Interviewer: The target is elongation factor Tu from Gammaproteobacteria: MSFTILAEVEVIKVEHKDCLARFASGARPTISYKGLEVSGSSFASCAINLGDVEEAFPGDKLEIEIGFLNPELHESLMYVGLEFGLYAGPWMIAKGTVSLLSNSI

The starting nanobody, numbered sequentially rather than by an antibody scheme, is: QVQLVESGGGLVQAGGSLRLSCAASGSTEIADAMGWYRQAPGKQRDFLAVIYINGRTEYADSVKGRFTISRDNAKNTAYLQMNSLKVEDTAVYYCAAFLRLRFWKRYWGQGTQVTVSS

Designer: All structures and effects of sequence changes here are computed predictions, not measurements.

Interviewer: The first trial pairs Asn54→Arg in the binder's CDR2 with Leu101→Gly in CDR3. The asparagine grazes target Ile105, and the leucine has no lasting contact. Is this an upgrade?

Designer: Yes, a predicted upgrade, so it becomes the parent sequence, the base for further swaps. Arg54 rests against target Ile105, Gly101 makes no stable contact, and binder Tyr52 loses its packing against target Leu101. Arginine's reach or glycine's flexibility could be responsible.

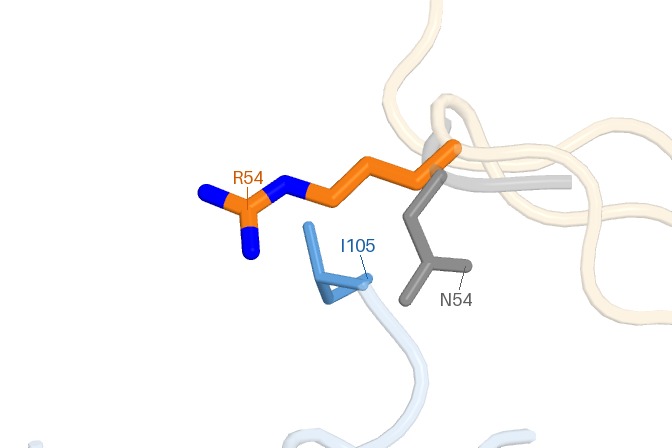
Asn54→Arg beside target Ile105, with the old side chain gray, the new one orange and the target blue. In every panel, a dashed line is a polar contact in that particular model; the text goes by what most predictions agree on, which may be fewer bonds.

Interviewer: In CDR2, Arg56 touches and hydrogen-bonds to target Ser104. Where does Lys in its place, Arg56→Lys, stand relative to the parent sequence?

Designer: Ahead in predicted binding, and the swap is kept. Lysine preserves both contacts, while binder Asp32 gains one with target Ile105. The slimmer cation may let neighbouring loops settle closer.

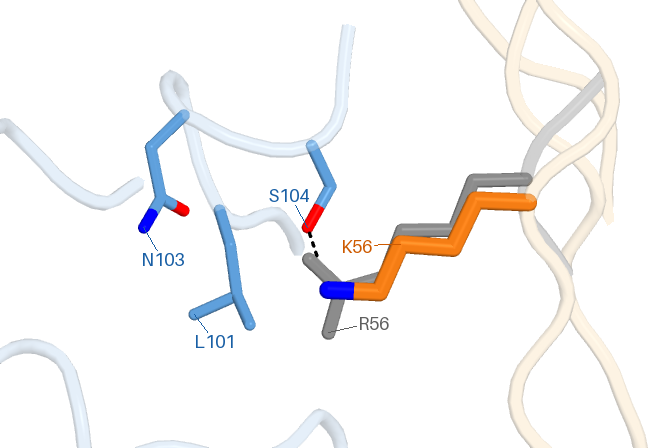
Arg56→Lys with target Leu101, Asn103 and Ser104.

Interviewer: Binder Arg54 lies against target Ile105 and bonds to its backbone, while Phe103 in CDR3 covers target Gly51 and Asp52. Does Arg54→Phe with Phe103→Tyr make a poorer binder?

Designer: Yes, far poorer as modelled, so neither stays. Tyr103 keeps target Gly51 and hydrogen-bonds to Asp52, but binder positions 54 and 32 both let go of Ile105. That loss may outweigh the new bond.

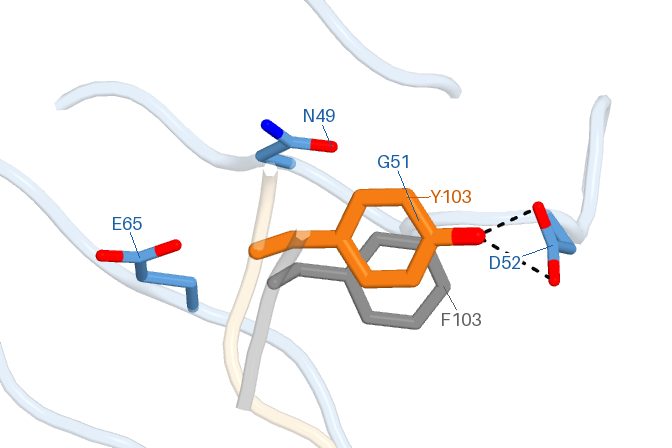
Phe103→Tyr with target Asn49, Gly51, Asp52 and Glu65.

Interviewer: Ala33 in CDR1 just brushes target Leu100. Does Ala33→Tyr improve binding, or is it a liability?

Designer: It's a large predicted liability and is dropped. The variant cannot be placed reliably on the target. Perhaps there is no room for a ring here.

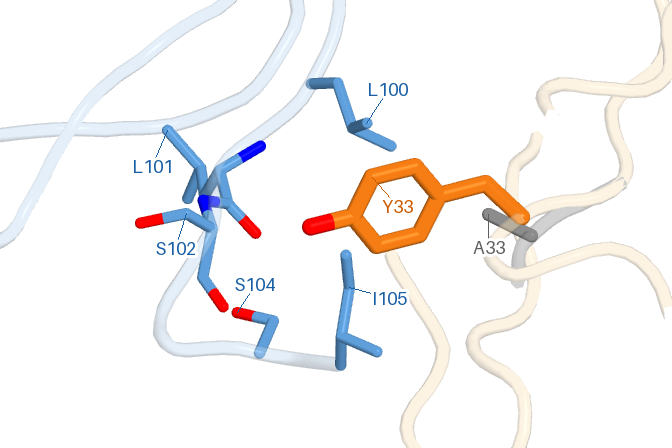
Ala33→Tyr overlaid on the parent's pose, near target Leu100, Leu101 and Ile105.

Interviewer: Binder Lys56 bonds to target Ser104, and Arg106 in CDR3 forms a salt bridge with target Glu63 and a hydrogen bond with Ser99. Is Lys56→Gln with Arg106→Lys an upgrade?

Designer: No, a steep computed downgrade, and the parent sequence stands. Gln56 hardly reaches Ser104, and Lys106 keeps the salt bridge but loses Ser99. The missing hydrogen bonds probably cost more than is gained elsewhere, including a bridge from binder Lys105 to target Asp52.

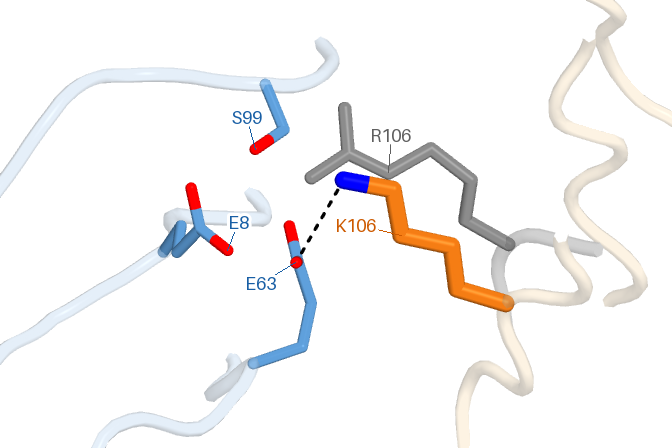
Arg106→Lys with target Glu8, Glu63 and Ser99.

Interviewer: In CDR3, Phe98 sits against target Leu6, Ser99 and Leu100, and Phe103 against Gly51 and Asp52. Where does Phe98→Asp with Phe103→Trp stand?

Designer: Far behind the parent sequence in the prediction, so both are discarded. No trustworthy bound arrangement emerges. Burying a charge against two leucines is a plausible cause, though tryptophan's bulk could also matter.

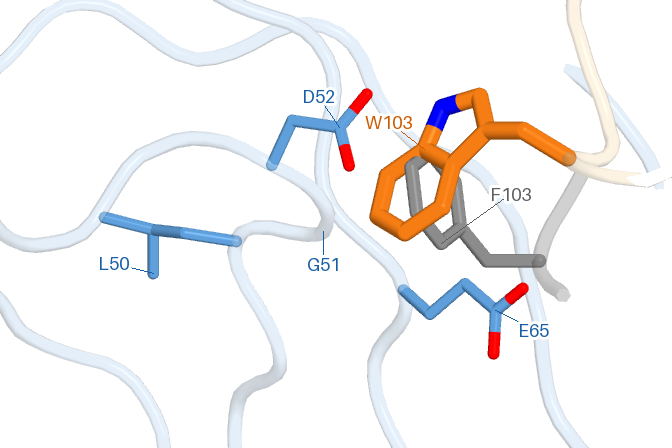
Phe103→Trp overlaid on the parent's pose, near target Leu50, Gly51, Asp52 and Glu65.

Interviewer: Arg106→Gln alone changes the binder's partner for target Glu63 and Ser99. Is that variant a poorer binder?

Designer: Yes, it is expected to be much poorer and is set aside. Its position on the target becomes uncertain. Glutamine is shorter and neutral, which suggests that this acidic patch needs arginine's charge and reach.

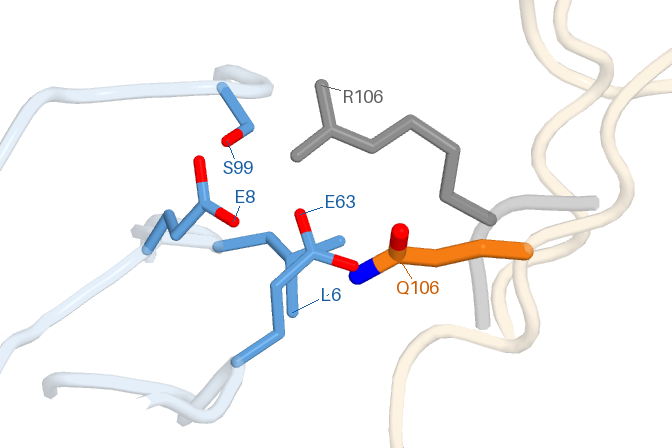
Arg106→Gln overlaid on the parent's pose, near target Leu6, Glu8, Glu63 and Ser99.

Interviewer: Asp32 in CDR1 and Arg54 in CDR2 both contact target Ile105. Does Asp32→Tyr with Arg54→Asn improve binding, or is it a liability?

Designer: Neither; it's predicted to be about neutral, and the parent sequence stays. Tyr32 spreads over target Leu100, Ser102 and Ile105 and bonds to the Asn103 backbone. Asn54 holds nothing steadily, and binder Tyr52 and Ile53 lose Ile105. The gains and losses may cancel.

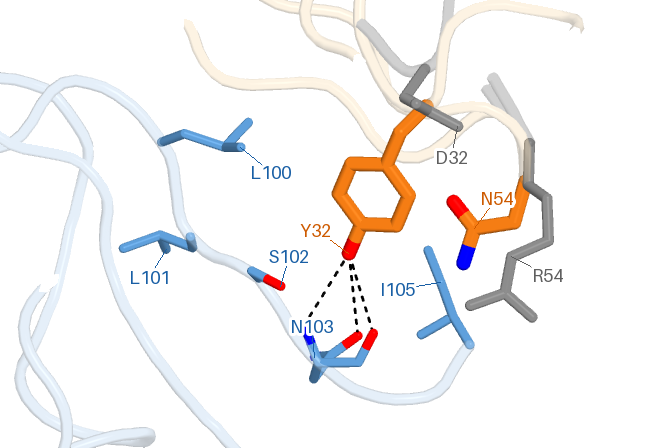
Asp32→Tyr and Arg54→Asn with target Leu100, Ser102, Asn103 and Ile105.

Interviewer: Ile53 in CDR2 leans on target Ile105. Is Ile53→Met an upgrade?

Designer: No, a modelled downgrade, and it is not kept. Methionine only skims Ile105. Both side chains are hydrophobic, but the stiffer, branched isoleucine probably offers a snugger surface.

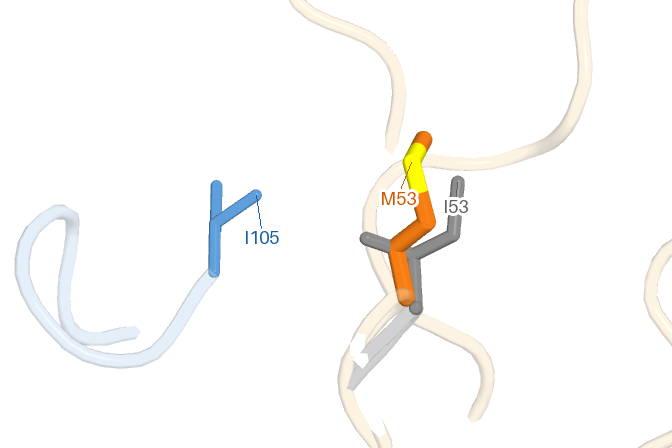
Ile53→Met beside target Ile105.

Interviewer: Binder Lys56 both touches and bonds to target Ser104. Where does Lys56→Asn stand against the parent sequence?

Designer: Far behind in computed binding, so lysine remains. Asparagine bonds to the Ser104 backbone but loses the packing, and binder Phe98 leaves target Ser99. A long, positive side chain seems to suit this position better than a short amide.

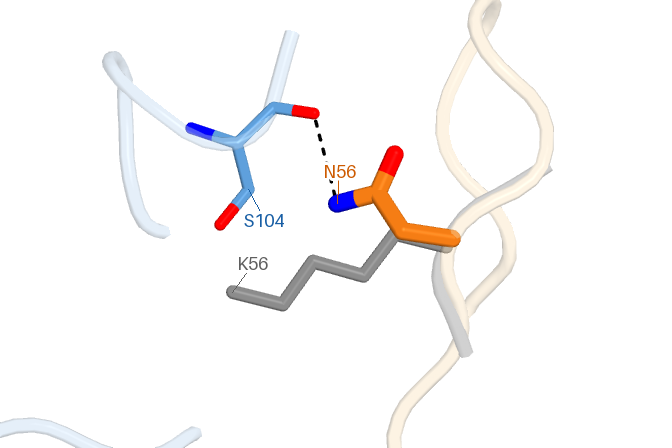
Lys56→Asn beside target Ser104.

Interviewer: Tyr52 in CDR2 contacts target Leu100, Ser104 and Ile105 and bonds to the Leu101 backbone. Arg100 in CDR3 forms a salt bridge with target Glu65. Does Tyr52→Arg with Arg100→Met make a poorer binder?

Designer: Yes, far poorer by prediction, and both are dropped. There is no dependable complex to inspect. Losing the aromatic ring, the salt bridge or both could explain it.

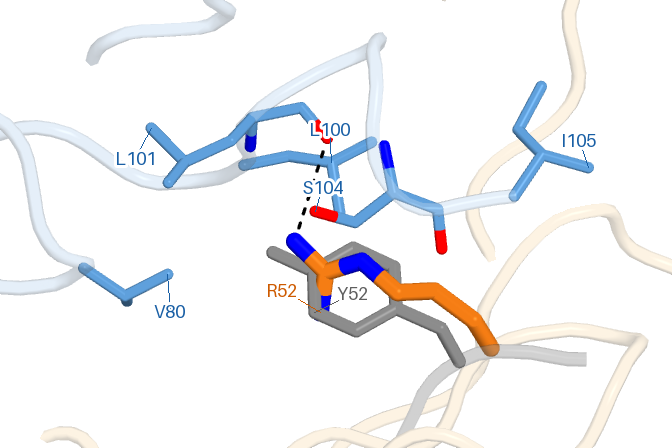
Tyr52→Arg with target Val80, Leu100, Leu101, Ser104 and Ile105.

Interviewer: Glu58 in CDR2 lies against target Val80 and hydrogen-bonds to its backbone. Does Glu58→Asn help binding, or is it a liability?

Designer: It's a predicted liability, so glutamate stays. Asparagine loses the bond and scarcely meets Val80, probably because it is one carbon shorter and a weaker acceptor.

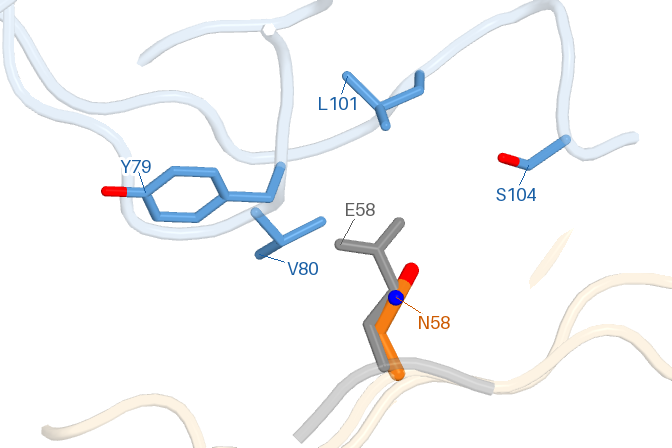
Glu58→Asn with target Tyr79, Val80, Leu101 and Ser104.

Interviewer: Binder Lys56 holds target Ser104, and Trp104 in CDR3 spans target Leu6, Glu65, Leu100 and Ile105. Is Lys56→Arg with Trp104→Pro an upgrade?

Designer: No, a large modelled downgrade, and neither is adopted. Arg56 keeps the Ser104 contacts, but Pro104 touches only Leu6, and binder Phe103 and Arg106 each lose a contact. Arginine undoes an earlier gain, while proline may also distort the loop.

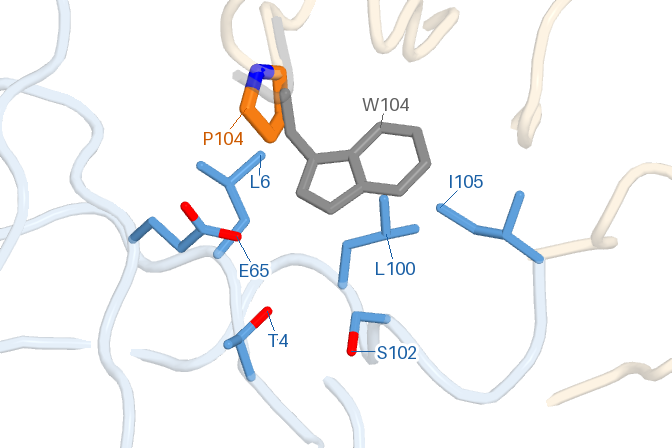
Trp104→Pro with target Leu6, Glu65, Leu100 and Ile105.

Interviewer: Tyr52→His changes the binder ring that meets target Leu100, Leu101, Ser104 and Ile105. Where does this variant stand?

Designer: Behind the parent sequence in predicted binding, so tyrosine remains. Histidine retains only Leu100. Binder Asp32 and Ile53 also lose target Ile105, and binder Glu58 loses its hydrogen bond, suggesting that the larger ring supports its neighbours' contacts too.

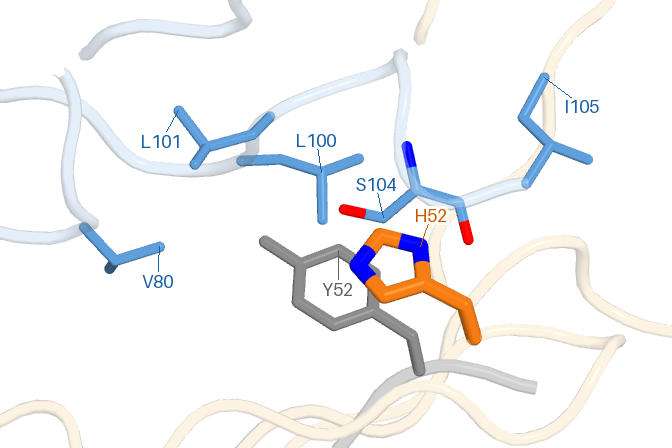
Tyr52→His with target Val80, Leu100, Leu101, Ser104 and Ile105.

Interviewer: Binder Arg100 pairs with target Glu65. Does Arg100→Ile on its own give a poorer binder?

Designer: Yes, a much poorer one as computed, and it is discarded. Isoleucine finds target Leu6 and Ile105, but the salt bridge disappears and binder Trp104 also loses Glu65. Extra hydrophobic contact apparently cannot replace the charge pair.

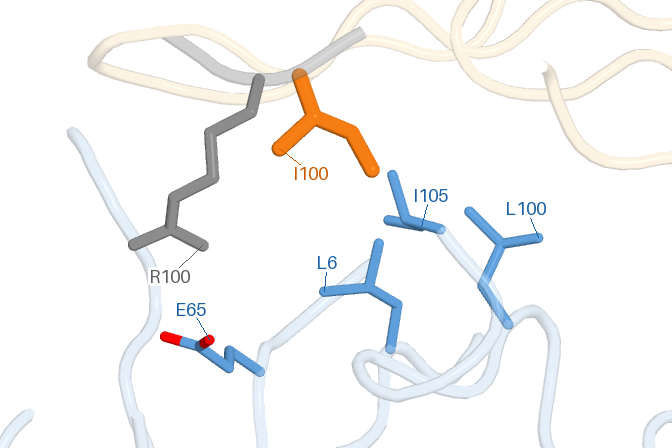
Arg100→Ile with target Leu6, Glu65, Leu100 and Ile105.

Interviewer: Binder Arg54 holds target Ile105, and binder Phe103 covers target Gly51 and Asp52. Does Arg54→Val with Phe103→Arg improve binding, or is it a liability?

Designer: It's a major predicted liability, leaving the parent sequence unchanged. Val54 merely grazes target Ser104 and Ile105. Arg103 touches Gly51 but forms no salt bridge with Asp52, despite their opposite charges. Either swap could account for the drop.

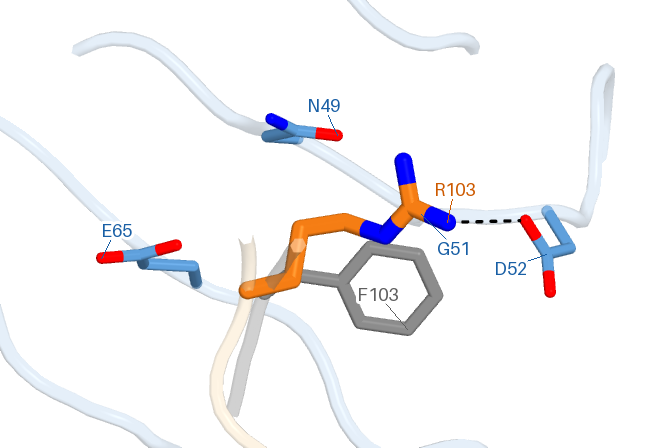
Phe103→Arg with target Asn49, Gly51, Asp52 and Glu65.

Interviewer: Binder Trp104 lies across target Leu6, Glu65, Leu100 and Ile105. Is Trp104→Leu an upgrade?

Designer: Yes, a predicted upgrade, and it joins the parent sequence. Leucine keeps both target leucines and gives up Ile105, while its backbone hydrogen-bonds to Glu65. Binder Ala33 settles against target Leu100, and binder Arg100 bonds to target Thr4. A smaller hydrophobic side chain may let the loop seat more closely.

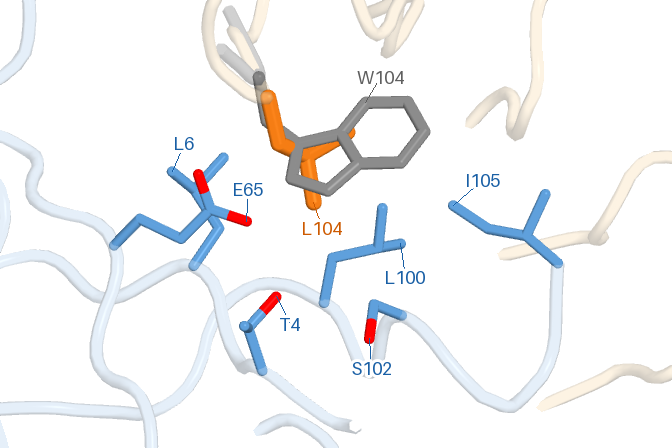
Trp104→Leu with target Thr4, Leu6, Glu65 and Leu100.

Interviewer: Binder Phe98 and Leu104 both touch target Leu6 and Leu100, and Leu104 bonds to Glu65. Where does Phe98→Tyr with Leu104→Trp stand?

Designer: Far behind the parent sequence as modelled, so neither is kept. Tyr98 retains both leucines and Trp104 resumes its former contacts, but hydrogen bonds to target Glu65, Thr4 and Ser99 vanish. Restoring tryptophan probably explains part of the loss, and a hydroxyl near the leucines may add to it.

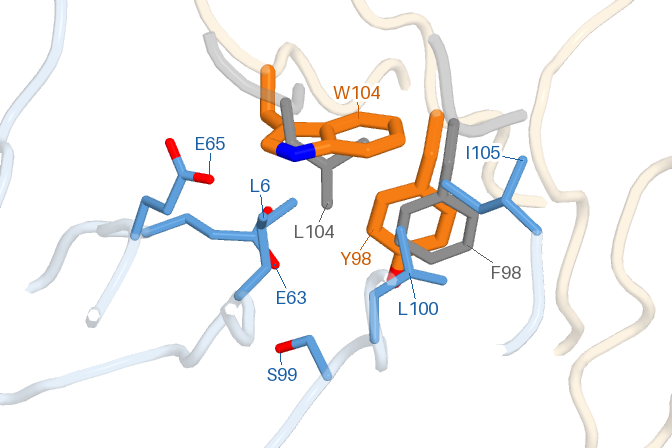
Phe98→Tyr and Leu104→Trp with target Leu6, Glu65, Ser99 and Leu100.

Interviewer: Which design is best overall?

Designer: The one carrying Asn54→Arg, Arg56→Lys, Leu101→Gly and Trp104→Leu. It has a confidently modelled interface and is predicted to bind far better than the start: QVQLVESGGGLVQAGGSLRLSCAASGSTEIADAMGWYRQAPGKQRDFLAVIYIRGKTEYADSVKGRFTISRDNAKNTAYLQMNSLKVEDTAVYYCAAFLRGRFLKRYWGQGTQVTVSS

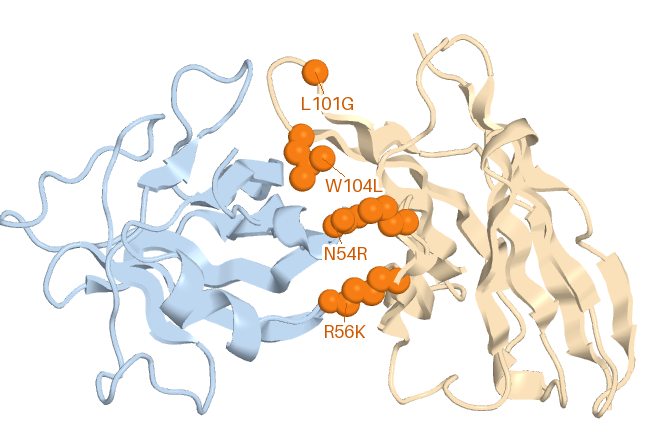
The final complex, with the target pale blue, the binder pale orange and side chains that differ from the start as orange spheres.

Interviewer: What does this target want from a binder?

Designer: The predictions favor a hydrophobic centre over target Leu6 and Leu100, supplied by binder Phe98 and Leu104, with a small Ala33 alongside. Around it, they favor arginines at binder positions 100, 102 and 106, facing target Glu65, Asp52 and the Glu8–Glu63 pair respectively. Binder Phe103 covers target Gly51 and Asp52, though it is never varied alone, and Arg102 is never varied at all.

Along the target's C-terminal stretch, they favor the binder's aromatic Tyr52, branched Ile53 and long, positive Lys56. Binder Arg54 also fits there, although asparagine does about as well when paired with Tyr32. Binder Glu58 and framework Phe47 cover target Val80.

They disfavor bulk at binder position 33, shorter neutral replacements at 56 and 58, and loss of the positive charge at 100 or 106. Aspartate at 98 and proline at 104 also look risky, though each appears only alongside another swap.